The target is large ribosomal subunit protein uL14 from Fusobacterium nucleatum subsp. nucleatum.

Target sequence: MVQQQTILNVADNSGAKKLMVIRVLGGSRKRFGKIGDIVVASVKEAIPGGNVKKGDIVKAVIVRTRKETRRDDGSYIKFDDNAGVVINNNNEPRATRIFGPVARELRARNFMKILSLAIEVI

Starting minibinder sequence: PSPEIREVKRKIEILDRKLRTGERILDALMEHTDRYGNGNQEVKRMIYSTNRMLDSLDDQIIALERILARLKAQQ

Predicted complex (target, then binder):
């Protein structure tokens, strides 16, 4: 379950490796983030010498969660980690590659660029 | 609805407006960071302080919603 202080793996080549959630965006009392929600997060790990540094504050979209996501057909999907993709203020990925699978729920939230860059959508 | 219920609902609406204003402030700080980079430590401090204010508003709204639920159950 993604909330404040949750650590996200970064599923892109932005240079960030781990993020810590500061806030899940999306209105009052929104404490838990699900796939497709946007977070404000701090960078906890980054590649040495990259453009992104530990302590930087970024926006990211949640692309995988360990907690189950219920689908309309009654099935569930879950992933082995909690992961995010770093985005700009236009909600587009800052990076050019997406690592690992992403949930197809991103389509409903209009993250089509992320879907096109991902190797697997599940 | 009782006068107590109306007053609690009014307080929740006021706090919710303040929370939406604070979210717009946070959005602007994040846009500044995206445009100009993460080198401005004052902007970072403002992001954290804005988030603390938003957390406090969330907590106050939650407390009032508990009061509201209790009042509705009594009528």
């Amino acid at each position: 379950m993604v909330q404040q202080q949750t650590i996200l793996n970064v599923a892109d080549n932005s240079g960030a490796k781990k993020l810590m959630v500061i806030r899940v965006l999306g209105g009052s009392r929104k404490r838990f983030g699900k796939i497709g929600d946007i977070v404000v997060a701090s960078v906890k790990e980054a590649i040495p010498g990259g453009n992104v540094k530990k302590g930087d504050i970024v926006k990211a979209v949640i692309v995988r969660t360990r907690k189950e996501t219920r689908r309309d057909d009654g099935s569930y999907i879950k992933f082995d980690d909690n992961a995010g993709v770093v985005i700009n203020n236009n909600n587009e990925p800052r990076a050019t590659r997406i690592f690992g699978p992403v949930a197809r729920e991103l389509r409903a939230r209009n993250f089509m660029k992320i879907l096109s860059l991902a190797i697997e959508v599940i | 609805p009782s006068p107590e219920i109306r007053e609690v609902k009014r307080k929740i609406e006021i706090l919710d407006r303040k929370l939406r204003t604070g979210e717009r402030i946070l959005d602007a700080l994040m846009e500044h960071t995206d445009r100009y980079g993460n080198g401005n430590q004052e902007v970072k401090r403002m992001i954290y302080s804005t988030n603390r204010m938003l957390d406090s508003l969330d907590d106050q709204i939650i407390a009032l919603e508990r009061i509201l639920a209790r009042l509705k159950a009594q009528q």

All structures and binding changes described here are computed predictions, not laboratory measurements.

Does the binder gain or lose affinity with isoleucine in place of Asp27 and glutamate in place of Asp58? It loses predicted affinity, so the starting design remains the baseline. Asp27 only grazes the target, whereas Ile27 lies against the target's Ile22, Ser42 and Ile57, with the binder in a different orientation. Glu58 keeps the salt bridge to target Arg23 but hydrogen-bonds to the backbone of Gly26 and Gly27 instead of Arg29. The new hydrophobic side chain may draw the binder out of position, though either edit could be responsible.

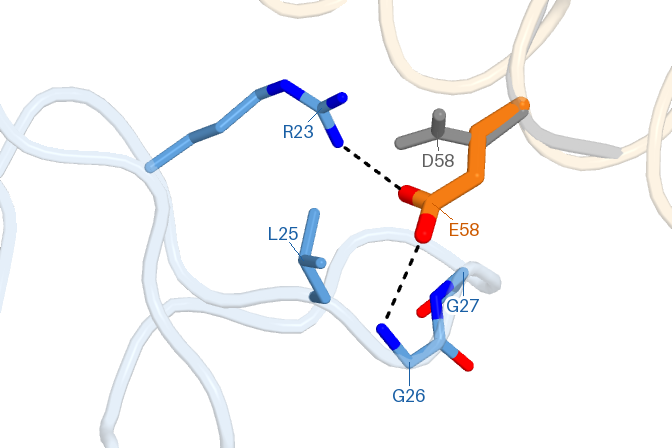
Glutamate (new, orange) in place of Asp58 (old, gray) beside target Arg23, Leu25, Gly26 and Gly27 (blue), with the old binder overlaid on the new pose. Throughout, dashed lines are the polar contacts of just the one model drawn; the text follows the consensus of the predictions, so the two can differ.

Does the binder bind better with glutamine in place of Asn38, asparagine in place of Asp55 and aspartate in place of Glu65? Yes, it is predicted to bind better, and this variant becomes the baseline. Gln38, in the binder's loop, keeps the contacts with target Asp56 and the Ile57 backbone. Asn55 still hydrogen-bonds to target Gln4 but gives up the salt bridge to Arg23, which now pairs with binder Glu23. Asp65 retains the salt bridge to target Arg29. No single edit can take the credit here.

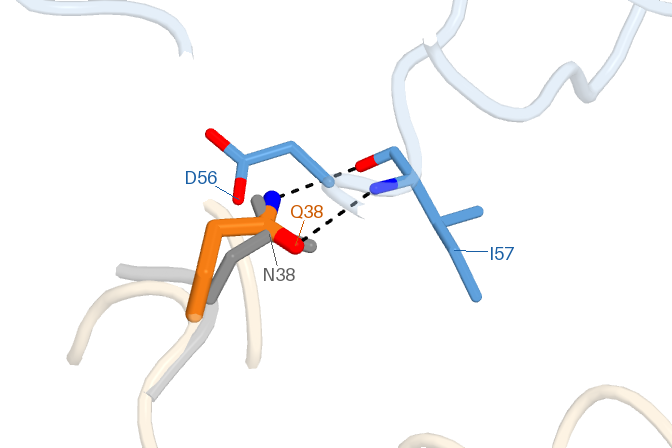
Glutamine in place of Asn38, beside target Asp56 and Ile57.

Will the target be bound less tightly with glutamate in place of Asp27, leucine in place of Glu31 and leucine in place of Asn55? No, about equally tightly in the prediction, and the baseline stays. Glu27 reaches target Lys59 for a salt bridge, Leu31 settles against target Asn89, and Leu55 trades a hydrogen bond to target Gln4 for simple contact. These changes may be minor, or may cancel.

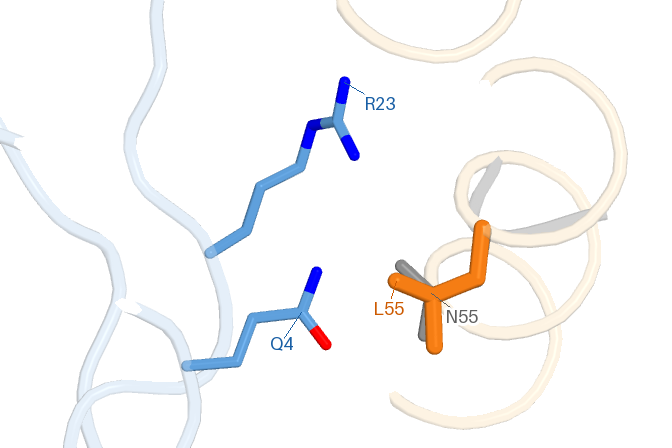
Leucine in place of Asn55, beside target Gln4 and Arg23.

Is affinity gained or lost with glutamine in place of Met30 and aspartate in place of Ile47? Predicted affinity falls sharply, and both edits are dropped. In the baseline, Met30 on the first helix covers the target's strand residues Val40, Ile57, Val58 and Lys59, while Ile47 on the second helix also meets Ile57. The variant cannot be placed reliably on the target, probably because burying polar or charged groups on this hydrophobic patch is costly.

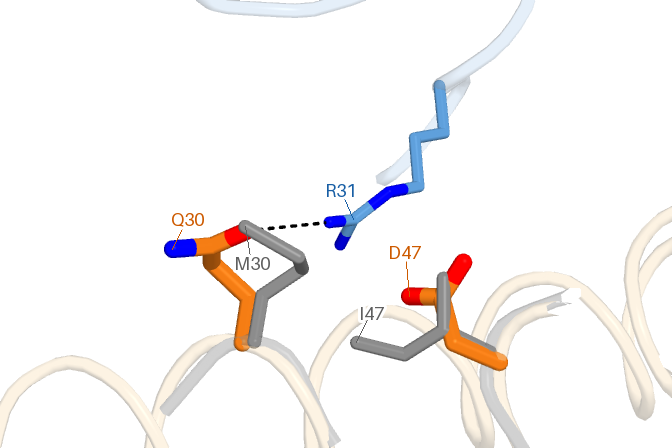
Glutamine in place of Met30 and aspartate in place of Ile47, with target Arg31 and the old binder overlaid on the new pose.

Does binding improve with serine in place of Tyr48 and phenylalanine in place of Leu54? No, modelled binding is far worse, and the baseline stands. Tyr48 rests on target Ile22 and Ile57, but the small serine makes no lasting contact. Phe54 leans on target Arg23 as leucine does. Uncovering the isoleucines seems the likelier cause, although the bulkier phenylalanine may contribute.

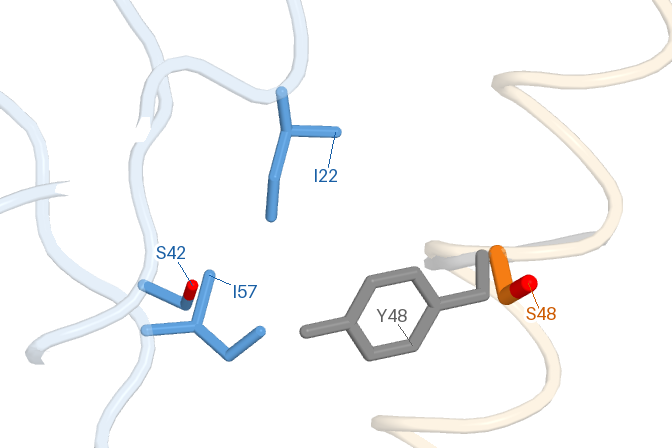
Serine in place of Tyr48, with target Ile22, Ser42 and Ile57.

Is the target held less tightly with methionine in place of Glu23, aspartate in place of Glu31 and asparagine in place of Gln38? Yes, far less tightly by prediction, so none is kept. Binder Glu23 pairs with target Arg23 and hydrogen-bonds to the backbone of Gly26 and Gly27. Met23 instead lies on target Ile22, Arg23 and Val40 in a changed pose, where Asp31 pairs with target Lys44 and Asn38 has no stable partner. Losing the polar anchor at binder position 23 plausibly allows this shift.

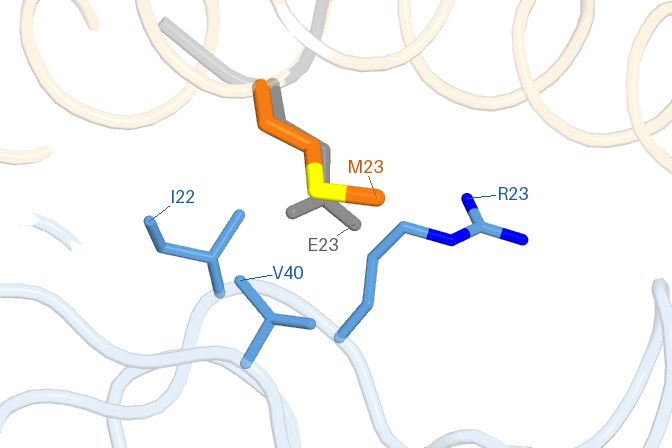
Methionine in place of Glu23, with target Ile22, Arg23 and Val40 and the old binder overlaid on the new pose.

Does affinity rise or fall with arginine in place of Gln38 and tyrosine in place of the binder's Asn51? Computed affinity falls a long way, and the baseline is unchanged. Arg38 exchanges the hydrogen bond to the target's Ile57 backbone for one to the backbone of the target's own Asn51. It pairs with target Asp56 but also approaches the like-charged Arg94. Tyr51 keeps the contacts with target Ile22 and adds Gln4 and Arg23, while binder Glu23 and Lys44 lose hydrogen bonds to the target's backbone. Charge repulsion or the ring's bulk could be to blame.

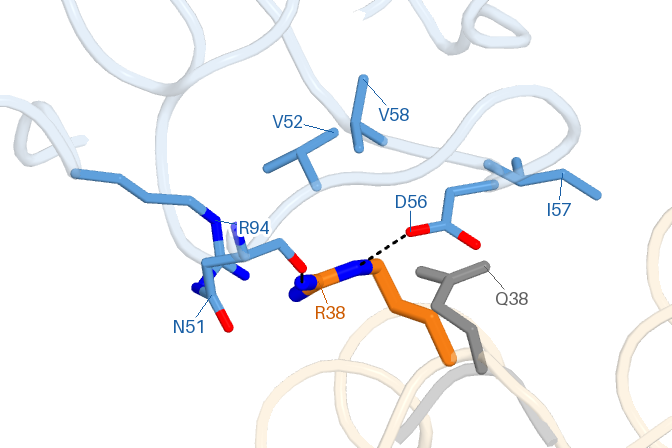
Arginine in place of Gln38, with target Asn51, Asp56, Ile57 and Arg94.

Does the binder bind better with tyrosine in place of Thr33, arginine in place of Gln38 and methionine in place of Tyr48? No, predicted binding is about the same, and the edits are left behind. Where threonine only brushes target Ile57, Tyr33 presses against it and bonds to its backbone. Met48 still covers target Ile22 and Ile57, suggesting that hydrophobic bulk matters more there than a ring. Arg38 repeats its contacts from the previous variant, which shifts suspicion for that loss toward Tyr51 without proving it.

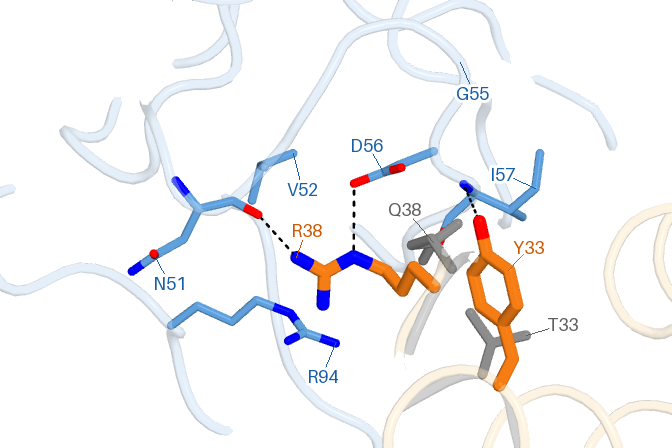
Arginine in place of Gln38 and tyrosine in place of Thr33, with target Asn51, Asp56, Ile57 and Arg94.

Will binding loosen with glutamate in place of Asp16 and leucine in place of Ile61? No, it is predicted to tighten, and both edits join the baseline. Asp16 hydrogen-bonds to target Ser28, whereas the longer Glu16 forms a salt bridge with Arg29. Leu61 lies along that same arginine, as isoleucine does. Target Arg23 loses its pairing with binder Glu23 but gains a hydrogen bond with binder Asn51. The new salt bridge is a plausible explanation, though leucine's shape may also help.

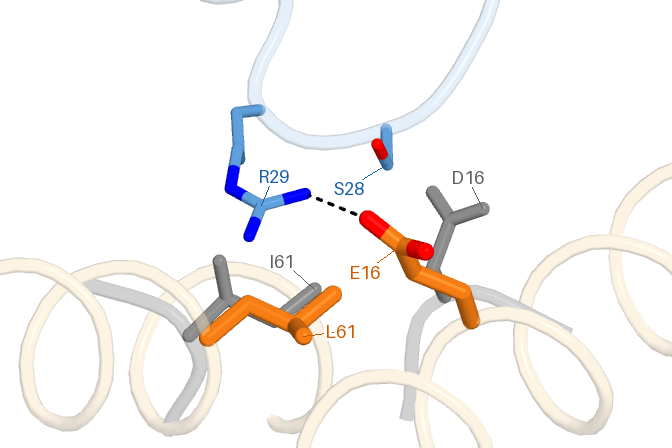
Leucine in place of Ile61 and glutamate in place of Asp16, beside target Ser28 and Arg29.

Does the variant with threonine in place of Met30 gain or lose affinity? It loses predicted affinity, so methionine stays. Met30 spans target Val40, Ile57, Val58 and Lys59, while threonine reaches only Lys59. This lone edit suggests that the patch needs a long, nonpolar side chain.

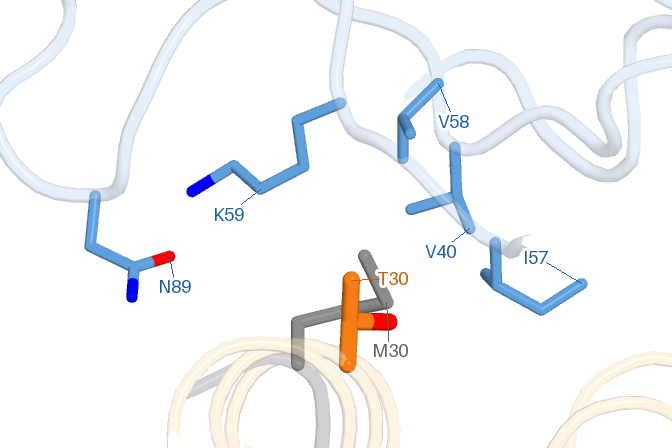
Threonine in place of Met30, with target Val40, Ile57, Val58 and Lys59.

Is binding better with tyrosine in place of the binder's Lys44? No, it is modelled as about the same, and lysine remains. Tyrosine gives up the hydrogen bond to the target's Gly55 backbone but still touches Ile57. That bond may be dispensable, or offset by new ones elsewhere.

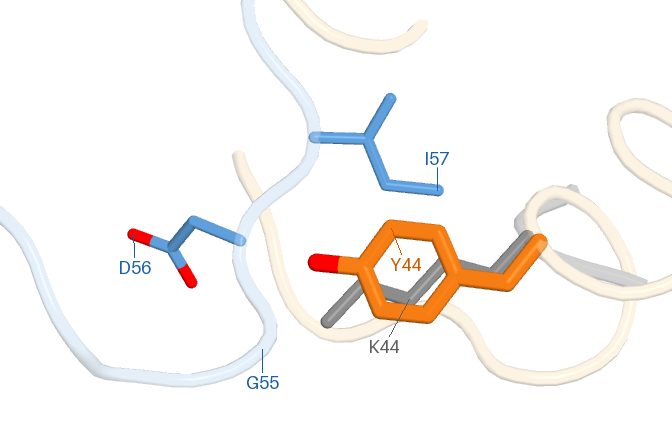
Tyrosine in place of Lys44, beside target Gly55, Asp56 and Ile57.

Will the target be bound less tightly with tyrosine in place of Glu23? Yes, far less tightly in the prediction, and glutamate is retained. The hydrogen bond to the target's Gly27 backbone disappears, and the binder sits differently, with Tyr23 on target Ile22, Val40 and Ile57. As with methionine here, a large hydrophobic side chain seems to favor the nonpolar strands over the glycine loop, taking the binder with it.

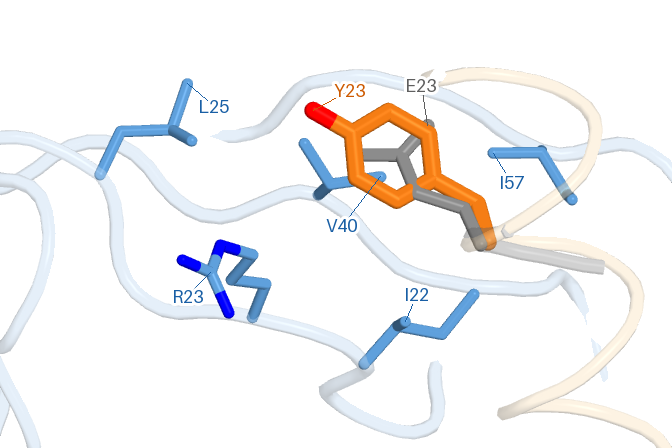
Tyrosine in place of Glu23, with target Ile22, Val40 and Ile57 and the old binder overlaid on the new pose.

Is affinity gained or lost with aspartate in place of the binder's Asn51, aspartate in place of Asn55 and isoleucine in place of Leu61? Computed affinity drops, and the baseline holds. Both aspartates form salt bridges with target Arg23, but position 51 loses its hydrogen bond to the target's Ile22 backbone. Ile61 still meets target Arg29. With binder Asp58 already beside Arg23, the added acids may repel one another, though the edits cannot be judged separately.

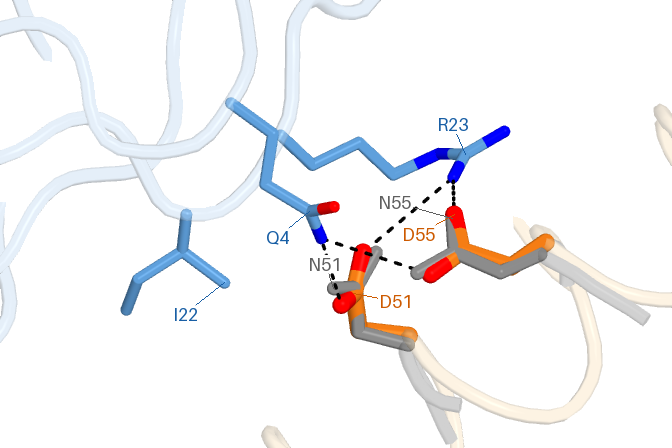
Aspartates in place of Asn51 and Asn55, beside target Gln4, Ile22 and Arg23.

Does the binder bind better with glutamate in place of Asp65? No, it is predicted to bind worse, so aspartate stays. Glutamate keeps the salt bridge to target Arg29 and adds packing, yet the distant binder Glu23 loses its hold on target Gly27. The local contacts do not explain the loss; perhaps the shorter acid lets the whole binder sit better.

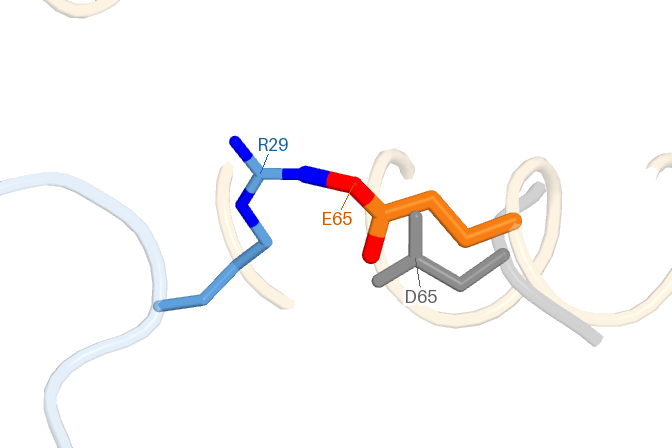
Glutamate in place of Asp65, beside target Arg29.

Is the target held less tightly with histidine in place of Leu19? No, slightly more tightly by prediction, and this variant becomes the baseline. Histidine preserves leucine's contact with target Ser28 and adds a hydrogen bond to Arg23. An uncharged histidine ring can accept such a bond, which may account for the small gain.

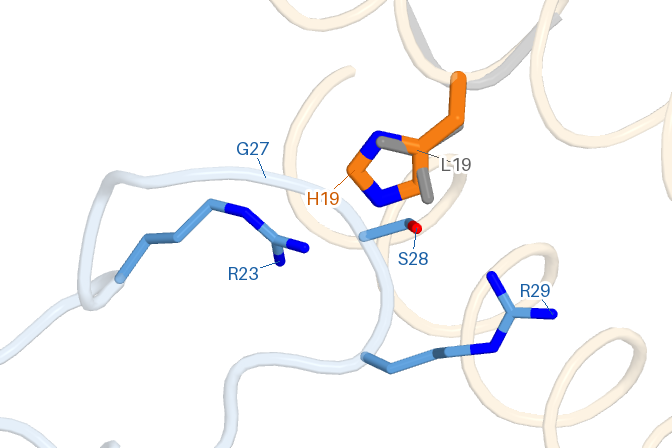
Histidine in place of Leu19, with target Arg23, Gly27, Ser28 and Arg29.

Does affinity rise or fall with glutamate in place of Met30, leucine in place of Lys44 and glutamine in place of Asp65? Predicted affinity falls steeply, and all are discarded. No dependable pose emerges, so the baseline's contacts with the target's hydrophobic patch, Gly55 and Arg29 have no counterpart to compare. A charge at position 30 is the leading suspect, since every variant lacking Met30 has fared worse.

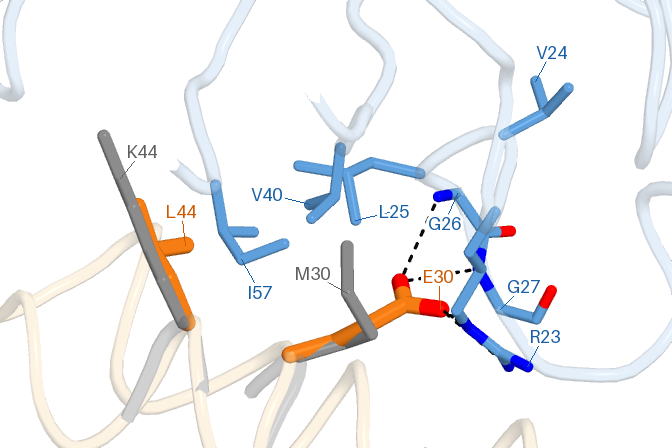
Glutamate in place of Met30 and leucine in place of Lys44, with target Arg23 to Gly27, Val40 and Ile57 and the old binder overlaid on the new pose.

Does binding improve with methionine in place of the binder's Asn51? No, modelled binding is worse, and asparagine stays. Methionine still touches target Ile22 and Arg23 and extends to Val40, but loses the hydrogen bonds to the Ile22 backbone and Arg23. Together with the tyrosine and aspartate variants, this suggests that a small, neutral amide fits best.

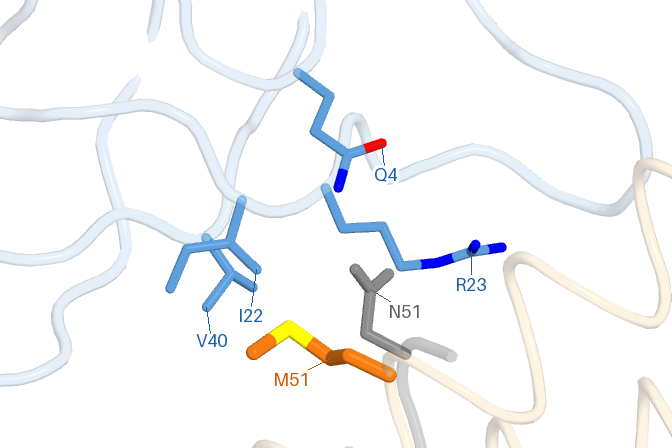
Methionine in place of Asn51, with target Gln4, Ile22, Arg23 and Val40.

Will binding loosen with valine in place of Ile47? No, it is expected to be about equally tight, and the baseline is kept. Valine still reaches target Ile57, so a slightly smaller side chain appears acceptable if it stays hydrophobic.

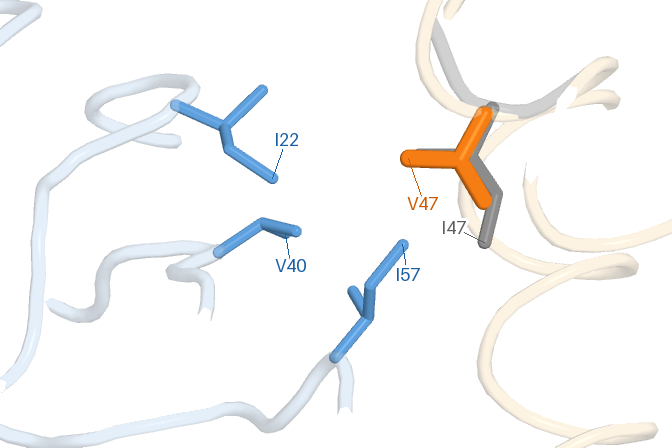
Valine in place of Ile47, with target Ile22, Val40 and Ile57.

Does the binder gain or lose affinity with leucine in place of Asp34, phenylalanine in place of Lys44 and glutamate in place of Leu61? Neither; predicted affinity is about the same, and the edits are not adopted. Leu34 rests on target Lys59 and Asn89, giving up a hydrogen bond to the Asn89 backbone and a salt bridge to Arg94. Phe44 keeps contact with target Ile57 but loses the Gly55 bond. Glu61 adds a hydrogen bond to target Ser28 and a salt bridge to Arg29, which may balance those losses.

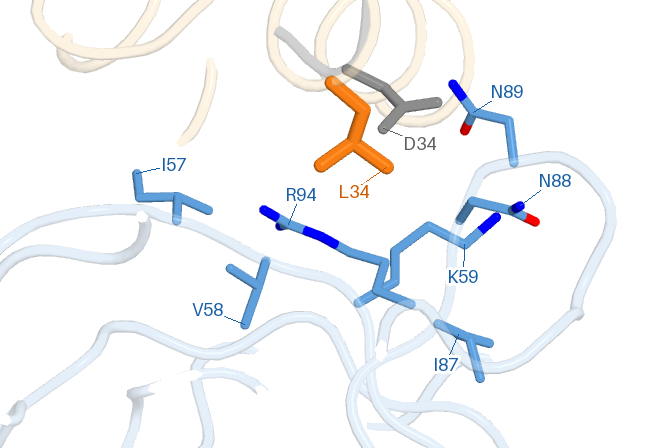
Leucine in place of Asp34, with target Lys59, Asn88, Asn89 and Arg94.

The best design overall carries Glu16, His19, Gln38, Asn55, Leu61 and Asp65. It is predicted to bind far better than the starting design, with a confidently modelled interface.

Its sequence: PSPEIREVKRKIEILERKHRTGERILDALMEHTDRYGQGNQEVKRMIYSTNRMLNSLDDQLIALDRILARLKAQQ

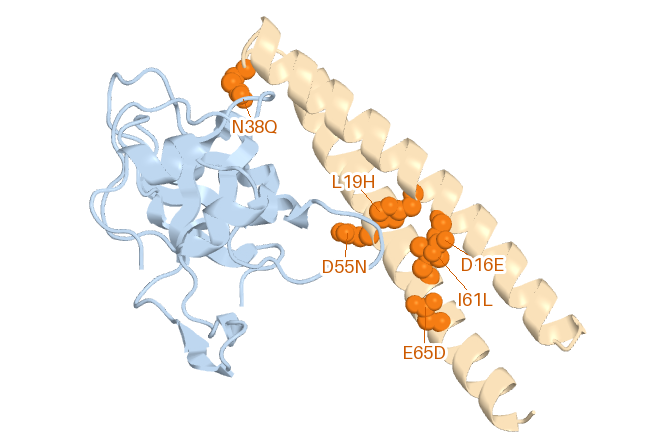
The whole final complex, with the target pale blue, the binder pale orange and the side chains that differ from the start as orange spheres.

The predictions favor a binder that covers the target's hydrophobic strand surface at Ile22, Val40 and Ile57. That means methionine at binder position 30, isoleucine or valine at 47, and probably a large hydrophobic residue at 48. Short or polar replacements are best avoided there. Nearby, Gln38 bonds to the target's backbone, while position 44 tolerates lysine or an aromatic ring.

Around the target's Arg23 and its loop from Gly26 to Arg29, the predictions favor well-fitted polar side chains. Binder Glu23 holds the loop backbone, and His19, Asn51 and Asn55 offer neutral hydrogen bonds to target Arg23 alongside the charge of binder Asp58. Target Arg29 is met by binder Glu16, Leu61 and Asp65, with aspartate preferred to glutamate at 65. The predictions discourage bulky residues at binder position 51, probably further acids around target Arg23, and especially large hydrophobic residues at binder position 23, which come with a different pose and much weaker computed binding.